The target was peroxiredoxin-5 from Bruchini, with the sequence: MIDPLELLETMDDIIATGSTLPSIALYEDTPEQKVFLSKTVVGKRVVIVGVPGAFTPDCTTIHLPGYVDHADILKEQGIDEIICISVNDPFVMKAWSTKLKASGKVRMLADTNAEFTLALGLACHLPVLGGVRSRRYSMVVYNEKVVHLKVEVDTSSLKCSLVEALEFPNLNII

The starting nanobody, numbered sequentially rather than by an antibody scheme, was: QVQLVETGGGLVQPGGSLRLSCTASGFTLEYLTITWYRQAPGKQRELVAVIKRNDDKTNYTDSVRGRFTISRDNTKNMVYLQMNSLKPEDTAVYYCNVKGFDSWGQGTQVTVSS

A model of the two together, with the target as the first chain:
């Protein structure tokens, strides 16, 4: 007999494909510059990349440079915006954008209180990084709806969320 | 910071009803999967009911199915647990929480006795 409490705890808690994005503020560059991705994605095809933290080694050396380097190709192939979200403050995200030379390539948005990440069901606990952080993922939003979501199995995994693993019609990354 | 607050508990006779409320400051509950737990003295905290983010699908532990109803009112940013046909074994402190949080509120005491 399956324990009823175990069954309840195994309910899917991650945002489903076909869902719209939560209407929760993110911050770009400064605490005064609010961005609502639920509005940003209207009429657009958008790639969203979630990371455990700005300036962390794998995010900074592999994950985000891949998206920065391929940004022009993705945009030629029908992607309107490429957005990175991290549970950090917007000043940290701006500094990280500068280090990665992401301006004009990847928008770097701060989920300062993790509210957006929690609403996606993609939060995790990383105490040495300050508490609640994001799992590593890539997401494609088209016509206001999540059409693909690929989540890494743990924070050290760099496979399905890489730019090379993106899937959508007419994509040619290679 | 997420802060969930439980209210609505009390003393009730067997067969009676109570409605518990879960509120939040600083977070929109509509986007969150909210779970009610309960803990009787000397027992482990157990999951009672869940309401899923966005689509409001619900599930219940077998001992409360058909008697308890979890619901949400997004205009008030509240989640409720309607408890009907209460039994002495429902006596516990009731908590609401978001999966993945490591802090618990004070809870609200429900006591069912004749």
């Amino acid at each position: 007999m399956i324990d009823p409490l175990e069954l309840l705890e195994t309910m899917d808690d991650i945002i489903a494909t076909g869902s719209t994005l939560p209407s929760i503020a993110l911050y770009e560059d400064t605490p005064e510059q609010k961005v609502f991705l639920s509005k940003t994605v209207v009429g657009k095809r958008v790639v969203i990349v979630g990371v455990p933290g700005a300036f962390t080694p794998d995010c900074t050396t592999i994950h985000l440079p891949g998206y920065v380097d391929h940004a022009d190709i993705l945009k030629e192939q029908g992607i309107d915006e490429i957005i990175c979200i991290s549970v950090n403050d917007p000043f940290v995200m701006k500094a990280w954008s500068t280090k990665l030379k992401a301006s004009g390539k990847v928008r770097m948005l701060a989920d300062t209180n993790a509210e957006f990440t929690l609403a996606l069901g993609l939060a995790c606990h990383l105490p040495v990084l300050g508490g609640v952080r994001s799992r590593r993922y890539s997401m494609v939003v088209y016509n206001e709806k999540v059409v693909h979501l690929k989540v890494e199995v743990d924070t050290s995994s760099l496979k399905c969320s890489l730019v090379e693993a993106l899937e959508f019609p007419n994509l040619n990354i290679i | 910071q997420v802060q969930l607050v439980e209210t609505g508990g009390g003393l009730v006779q067997p067969g009676g009803s109570l409605r518990l409320s879960c509120t939040a400051s600083g977070f929109t509950l509509e986007y969150l999967t909210i779970t009610w737990y309960r803990q009787a003295p000397g027992k482990q905290r157990e999951l009672v009911a869940v309401i899923k983010r966005n689509d409001d699908k619900t599930n219940y532990t077998d001992s409360v199915r058909g008697r308890f109803t979890i619901s949400r009112d997004n205009t008030k940013n509240m989640v409720y647990l309607q408890m009907n046909s209460l039994k002495p074994e429902d006596t516990a402190v009731y908590y609401c929480n978001v999966k993945g949080f490591d802090s618990w509120g004070q809870g609200t005491q429900v006591t069912v006795s004749s």

All structures and binding effects described here were computed, and none was measured.

The first mutant, Tyr31Leu in the nanobody's CDR1, scored below the starting design, which remained the template, the best design so far. Tyr31 had rested against target Pro22, Ser23, Ile24 and Ala119 and hydrogen-bonded to the Ser23 backbone. The mutant could not be placed reliably, but a leucine side chain cannot make that bond, which may have mattered in this setting.

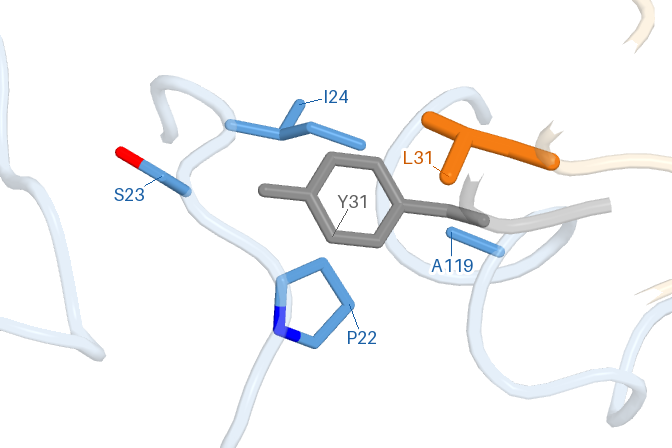
Tyr31Leu, with the old side chain in gray, the new one in orange, and target Pro22, Ser23, Ile24 and Ala119 in blue. Throughout, dashed lines are the polar contacts of just the one model drawn; the text follows the consensus of the predictions, so the two can differ.

With Arg53Leu in CDR2, predicted affinity decreased. Arg53 had formed a salt bridge with target Asp13 and hydrogen bonds to the backbones of Asp13, Leu118 and Ala119, tying together two distant stretches of the target chain. Leucine offers neither charge nor side-chain donors, a likely reason why no dependable pose emerged.

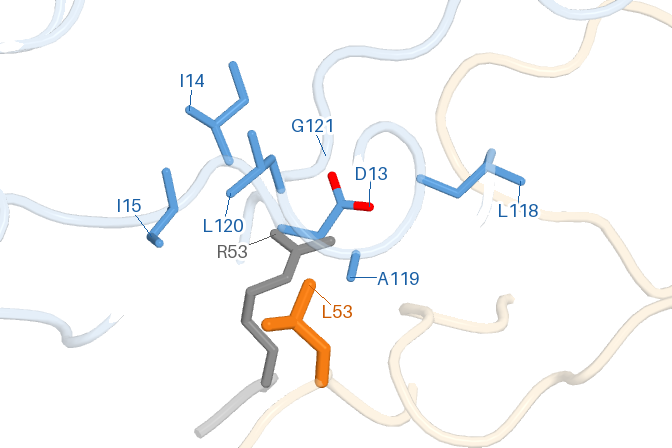
Arg53Leu beside target Asp13, Leu118 and Ala119.

Gly26Tyr/Lys99Gly left predicted affinity about unchanged and was not adopted. Position 26 in CDR1 only grazed target Glu115 with either residue. In CDR3, Lys99's hydrogen bond to the target Glu9 backbone disappeared, while Phe101 gained packing against target Ala123 and Val132. The loss and gains may have offset each other.

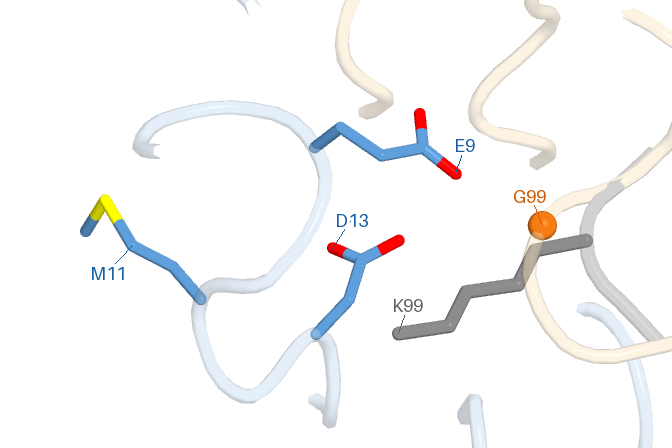
Lys99Gly near target Glu9, Met11 and Asp13.

Asn59Tyr in CDR2 improved the modelled interface and became the template. Asparagine had touched target Leu8; tyrosine reached both Leu5 and Leu8, and the nanobody's Phe101 picked up target Val132. An aromatic ring probably suited these nonpolar side chains better than a small amide did.

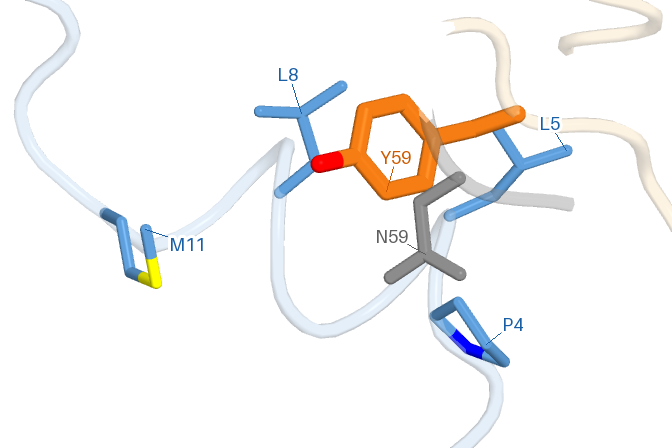
Asn59Tyr with target Pro4, Leu5, Leu8 and Met11.

After Gly100Leu in CDR3, the modelled interface deteriorated sharply. Gly100 had made no persistent target contact, and the mutant had no reliable pose, so contacts did not explain the result. The loop may have needed glycine's small size or backbone freedom.

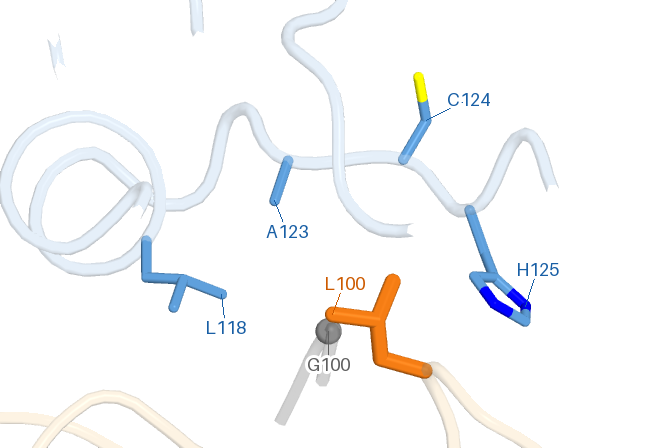
Gly100Leu near target Leu118, Ala123, Cys124 and His125.

Lys52Arg in CDR2 scored far below the template. Lys52 had formed a salt bridge with target Asp13, and although arginine preserved the charge, the mutant could not be positioned with confidence. The bulkier guanidinium group perhaps did not fit the interface as it was then arranged.

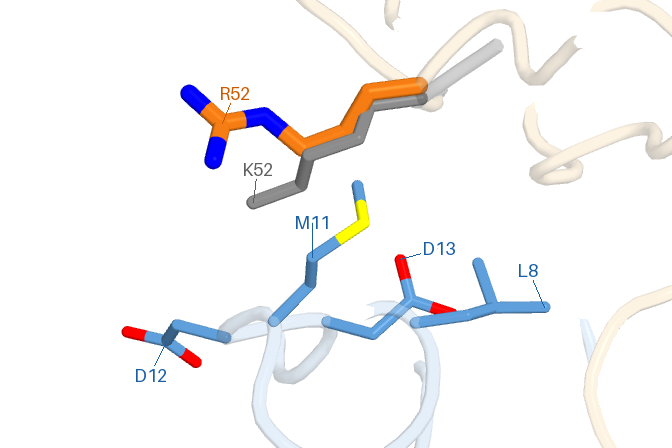
Lys52Arg beside target Leu8, Met11, Asp12 and Asp13.

Phe101Tyr in CDR3 made the modelled interaction stronger and was carried forward. The ring stayed on target Leu118 but left Val132. In the framework, Val2 gained target Asn113, and Leu47 gained target Pro4 and Leu8. Meanwhile Lys52 lost its salt bridge, Tyr59 its contact with target Leu8, and Lys99 a hydrogen bond to the target Met11 backbone. The added hydroxyl had no evident partner, so the benefit may have come from this wider resettling.

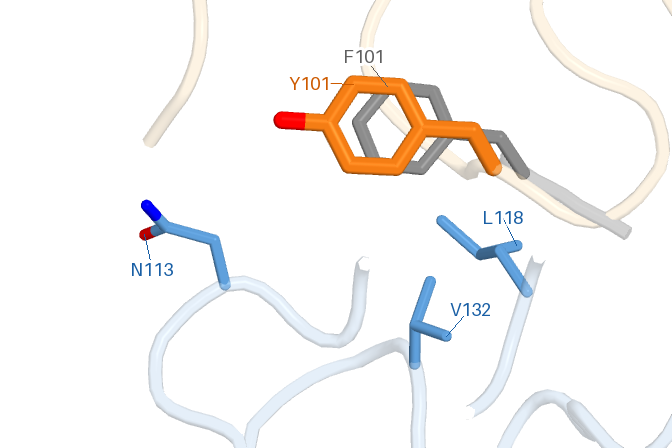
Phe101Tyr with target Asn113, Leu118 and Val132.

Tyr31Leu, applied to this template, increased predicted affinity and was kept. Tyr31 still lay against target Pro22, Ser23 and Ile24, but no longer hydrogen-bonded to Ser23. Leucine touched only Ile24, while Leu32 gained target Glu115 and Lys99 recovered its bond to target Met11. With the tyrosine's hydrogen bond already gone, a smaller hydrophobic residue presumably cost little and let its neighbors settle.

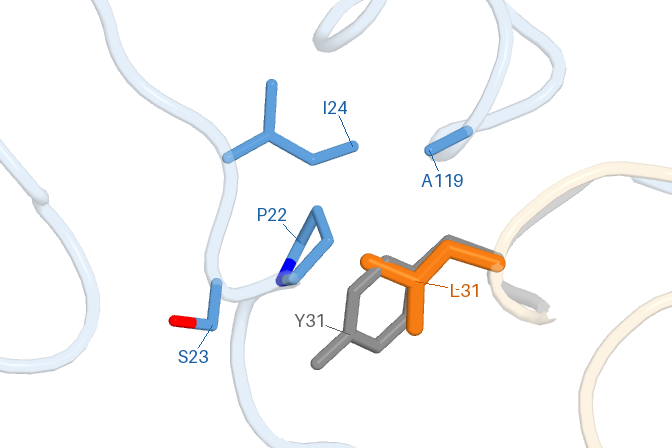
Tyr31Leu against target Pro22, Ser23, Ile24 and Ala119.

The CDR2 mutant Lys52Arg/Thr58Val scored above the template and replaced it. Lys52 had touched target Met11 and bonded to the Asp12 backbone; arginine, with more donors, bonded to the backbones of both Glu9 and Asp12 and lay against Thr10 and Asp13. Val58 merely brushed target Glu6 and Thr10, where threonine had made no lasting contact. Nearby, Val50 gained target Thr10, Lys57 formed a salt bridge with target Glu9, and Tyr59 exchanged target Met11 for Glu6. These gains apparently outweighed the loss of Arg53's salt bridge and Leu32's contact with target Glu115, although this mutant alone could not apportion credit between its replacements.

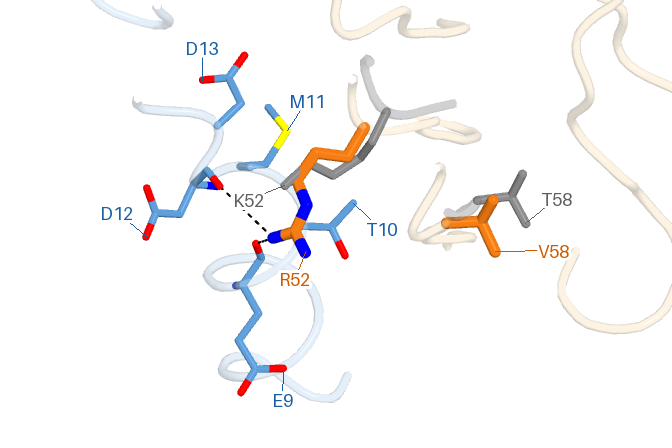
Lys52Arg/Thr58Val alongside target Glu9 through Asp13.

With Thr28Arg in CDR1, the modelled interaction became much weaker. Position 28 kept its backbone hydrogen bond to target Glu115 and added a salt bridge to it. The pose shifted, however, pulling Val50 and Arg52 off target Thr10 and breaking Arg52's bond to target Glu9. The new charge pair seemed to come at the expense of the CDR2 contacts.

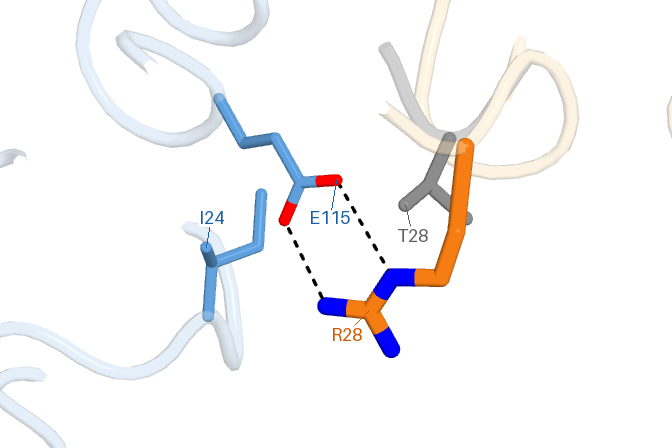
Thr28Arg near target Ile24 and Glu115, with the old binder laid onto the new pose.

Leu31Tyr decreased predicted affinity. Tyrosine again covered target Pro22 and Ser23 as well as Ile24, and contacts appeared elsewhere with target Pro4, Met11 and Leu120. Yet the same Val50 and Arg52 contacts with target Glu9 and Thr10 were lost, suggesting that they were worth more than the added packing.

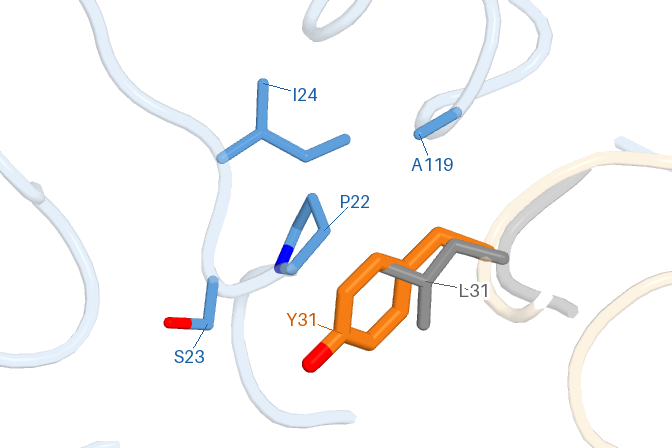
Leu31Tyr with target Pro22, Ser23, Ile24 and Ala119.

Leu31Asn/Thr33Ile in CDR1 caused the modelled interface to deteriorate severely. Asn31 scarcely reached target Ile24 and Ala119, and Ile33 set a nonpolar group against target Asp13, where threonine had supplied a hydrogen bond. The nanobody shifted, Val50 moved from target Thr10 to Leu8, and Arg52 let go of target Glu9 and Thr10. Either polarity mismatch could have been responsible.

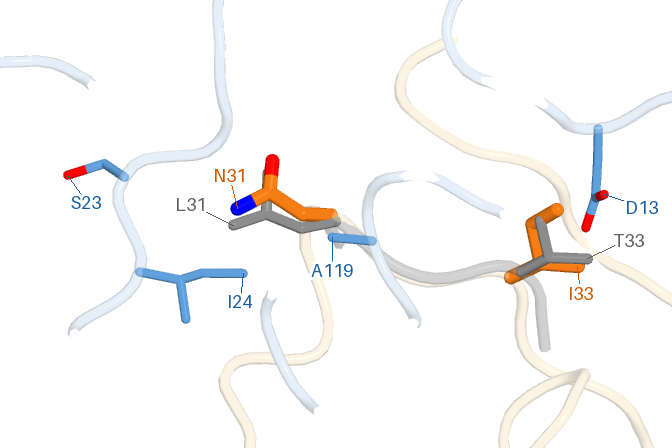
Leu31Asn/Thr33Ile beside target Asp13, Ser23, Ile24 and Ala119.

Leu31Arg scored far below the template and yielded no trustworthy pose. Leucine had rested on target Ile24, and a long, charged side chain was probably a poor partner for that nonpolar spot.

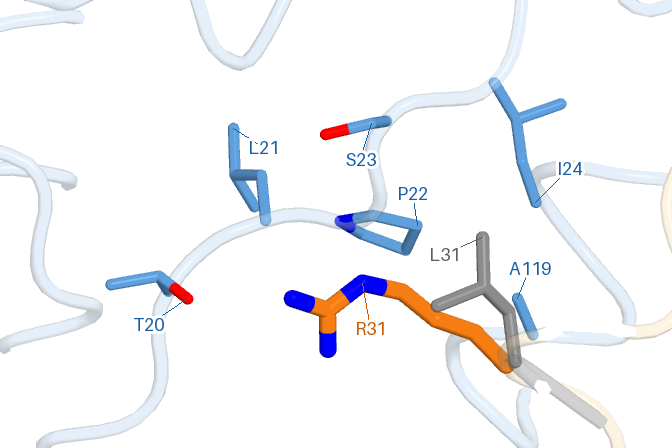
Leu31Arg near target Thr20 through Ile24 and Ala119.

For Lys99His/Asp102Ile in CDR3, predicted affinity decreased steeply. Lys99 had bonded to the target Met11 backbone and paired with Asp13; the shorter, largely neutral histidine touched Leu8 instead. Ile102 preserved the packing against target His125, Gly131 and Val132 but lacked aspartate's hydrogen bond to the Val132 backbone. The pose also moved, again costing CDR2 contacts with target Glu9 and Thr10. Both replacements removed polar interactions, and their effects could not be separated.

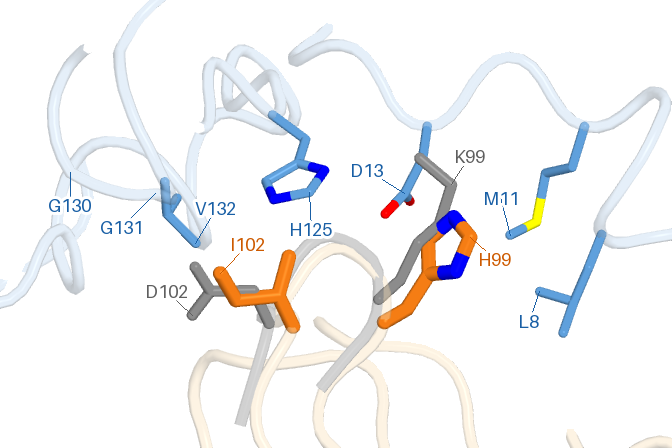
Lys99His/Asp102Ile with target Leu8, Met11, Asp13, His125, Gly131 and Val132.

Arg52Lys made the modelled interaction weaker. Lysine retained only the bond to the target Asp12 backbone. Val50's packing against target Thr10, Lys57's salt bridge and Tyr59's contact with target Glu6 vanished too, while Thr35 and Lys99 met target Leu8. Because Val58 remained, this mutant isolated a benefit of arginine in this template, probably its ability to hold two backbone sites at once.

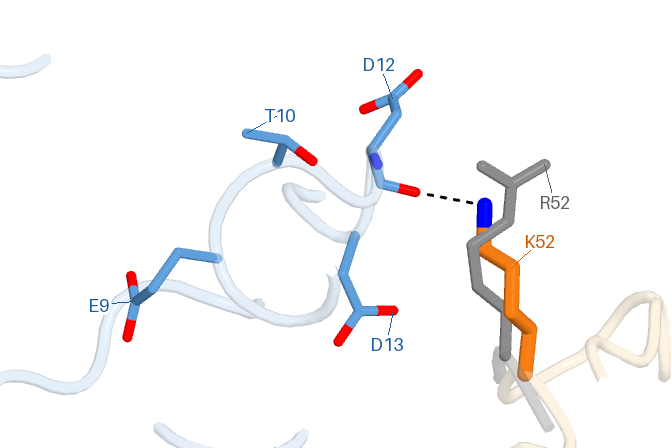
Arg52Lys beside target Glu9, Thr10, Asp12 and Asp13.

Gly26Phe in CDR1 scored below the template. Both residues only skimmed target Glu115, so the contacts offered no explanation.

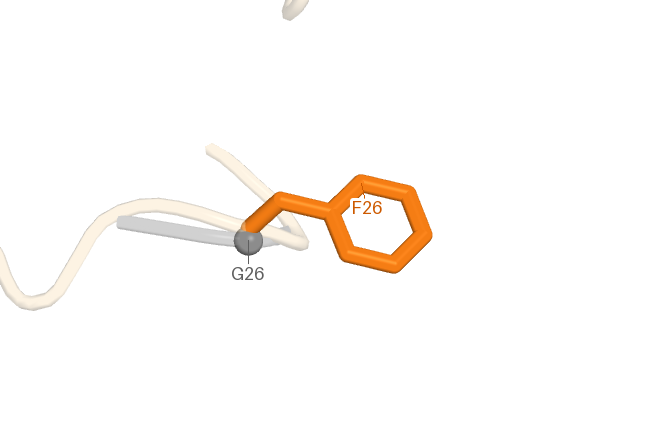
Gly26Phe, with no target residue close enough to be drawn.

With Arg53Ser/Lys99Gly, the modelled interface deteriorated greatly, and no credible pose remained. Arg53 had bonded to the backbones of target Asp13 and Ala119, and Lys99 had engaged target Met11 and Asp13. Removing two cationic donors probably dismantled the network around Asp13, though neither replacement could be blamed alone.

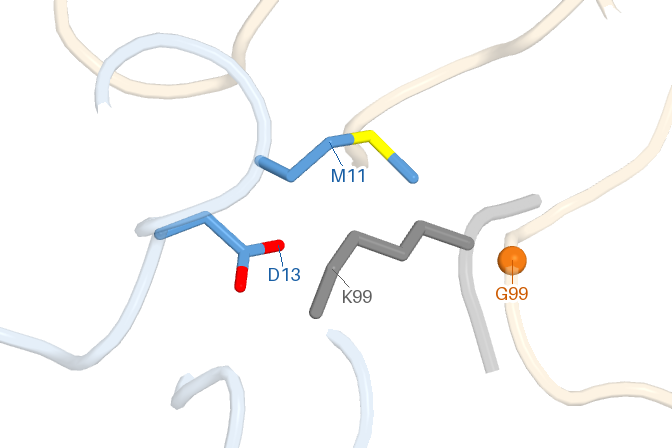
Lys99Gly near target Met11 and Asp13, with the mutant laid onto the earlier design's pose.

The best design overall carried Tyr31Leu/Lys52Arg/Thr58Val/Asn59Tyr/Phe101Tyr. It scored far above the starting nanobody, and its interface was predicted with confidence. Its sequence was: QVQLVETGGGLVQPGGSLRLSCTASGFTLELLTITWYRQAPGKQRELVAVIRRNDDKVYYTDSVRGRFTISRDNTKNMVYLQMNSLKPEDTAVYYCNVKGYDSWGQGTQVTVSS

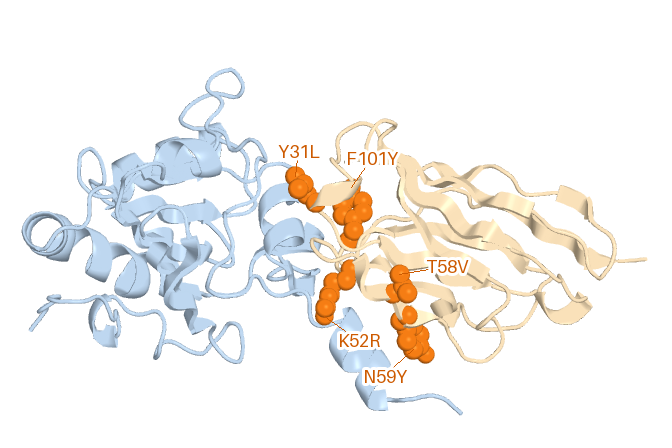
The whole final complex, with the target in pale blue, the nanobody in pale orange, and side chains that differ from the start as orange spheres.

The predictions favored a binder that surrounded the target's Glu9 to Asp13 segment with hydrogen-bond donors and positive charge, supplied by Thr33, Arg52, Arg53, Lys57 and Lys99. Many of these bonds went to the target backbone, so reach and geometry probably mattered alongside charge. Next to them, Val50 and an aromatic Tyr59 covered the target's N-terminal helix. On target Leu118, the models favored nonpolar and aromatic packing from Phe27, Leu32, Val98 and Tyr101. A compact hydrophobic Leu31 met target Ile24, and Asp102 bonded to the backbone of target Val132.

The predictions disfavored leucine in place of Gly100, phenylalanine at 26, arginine at 28 or 31, and mutants that stripped donors from around target Asp13. Added contacts did not pay when CDR2 lost its hold on target Glu9 and Thr10. The preferences also depended on context: Leu31 and Arg52 were each disfavored at first, and favored only after other positions had changed.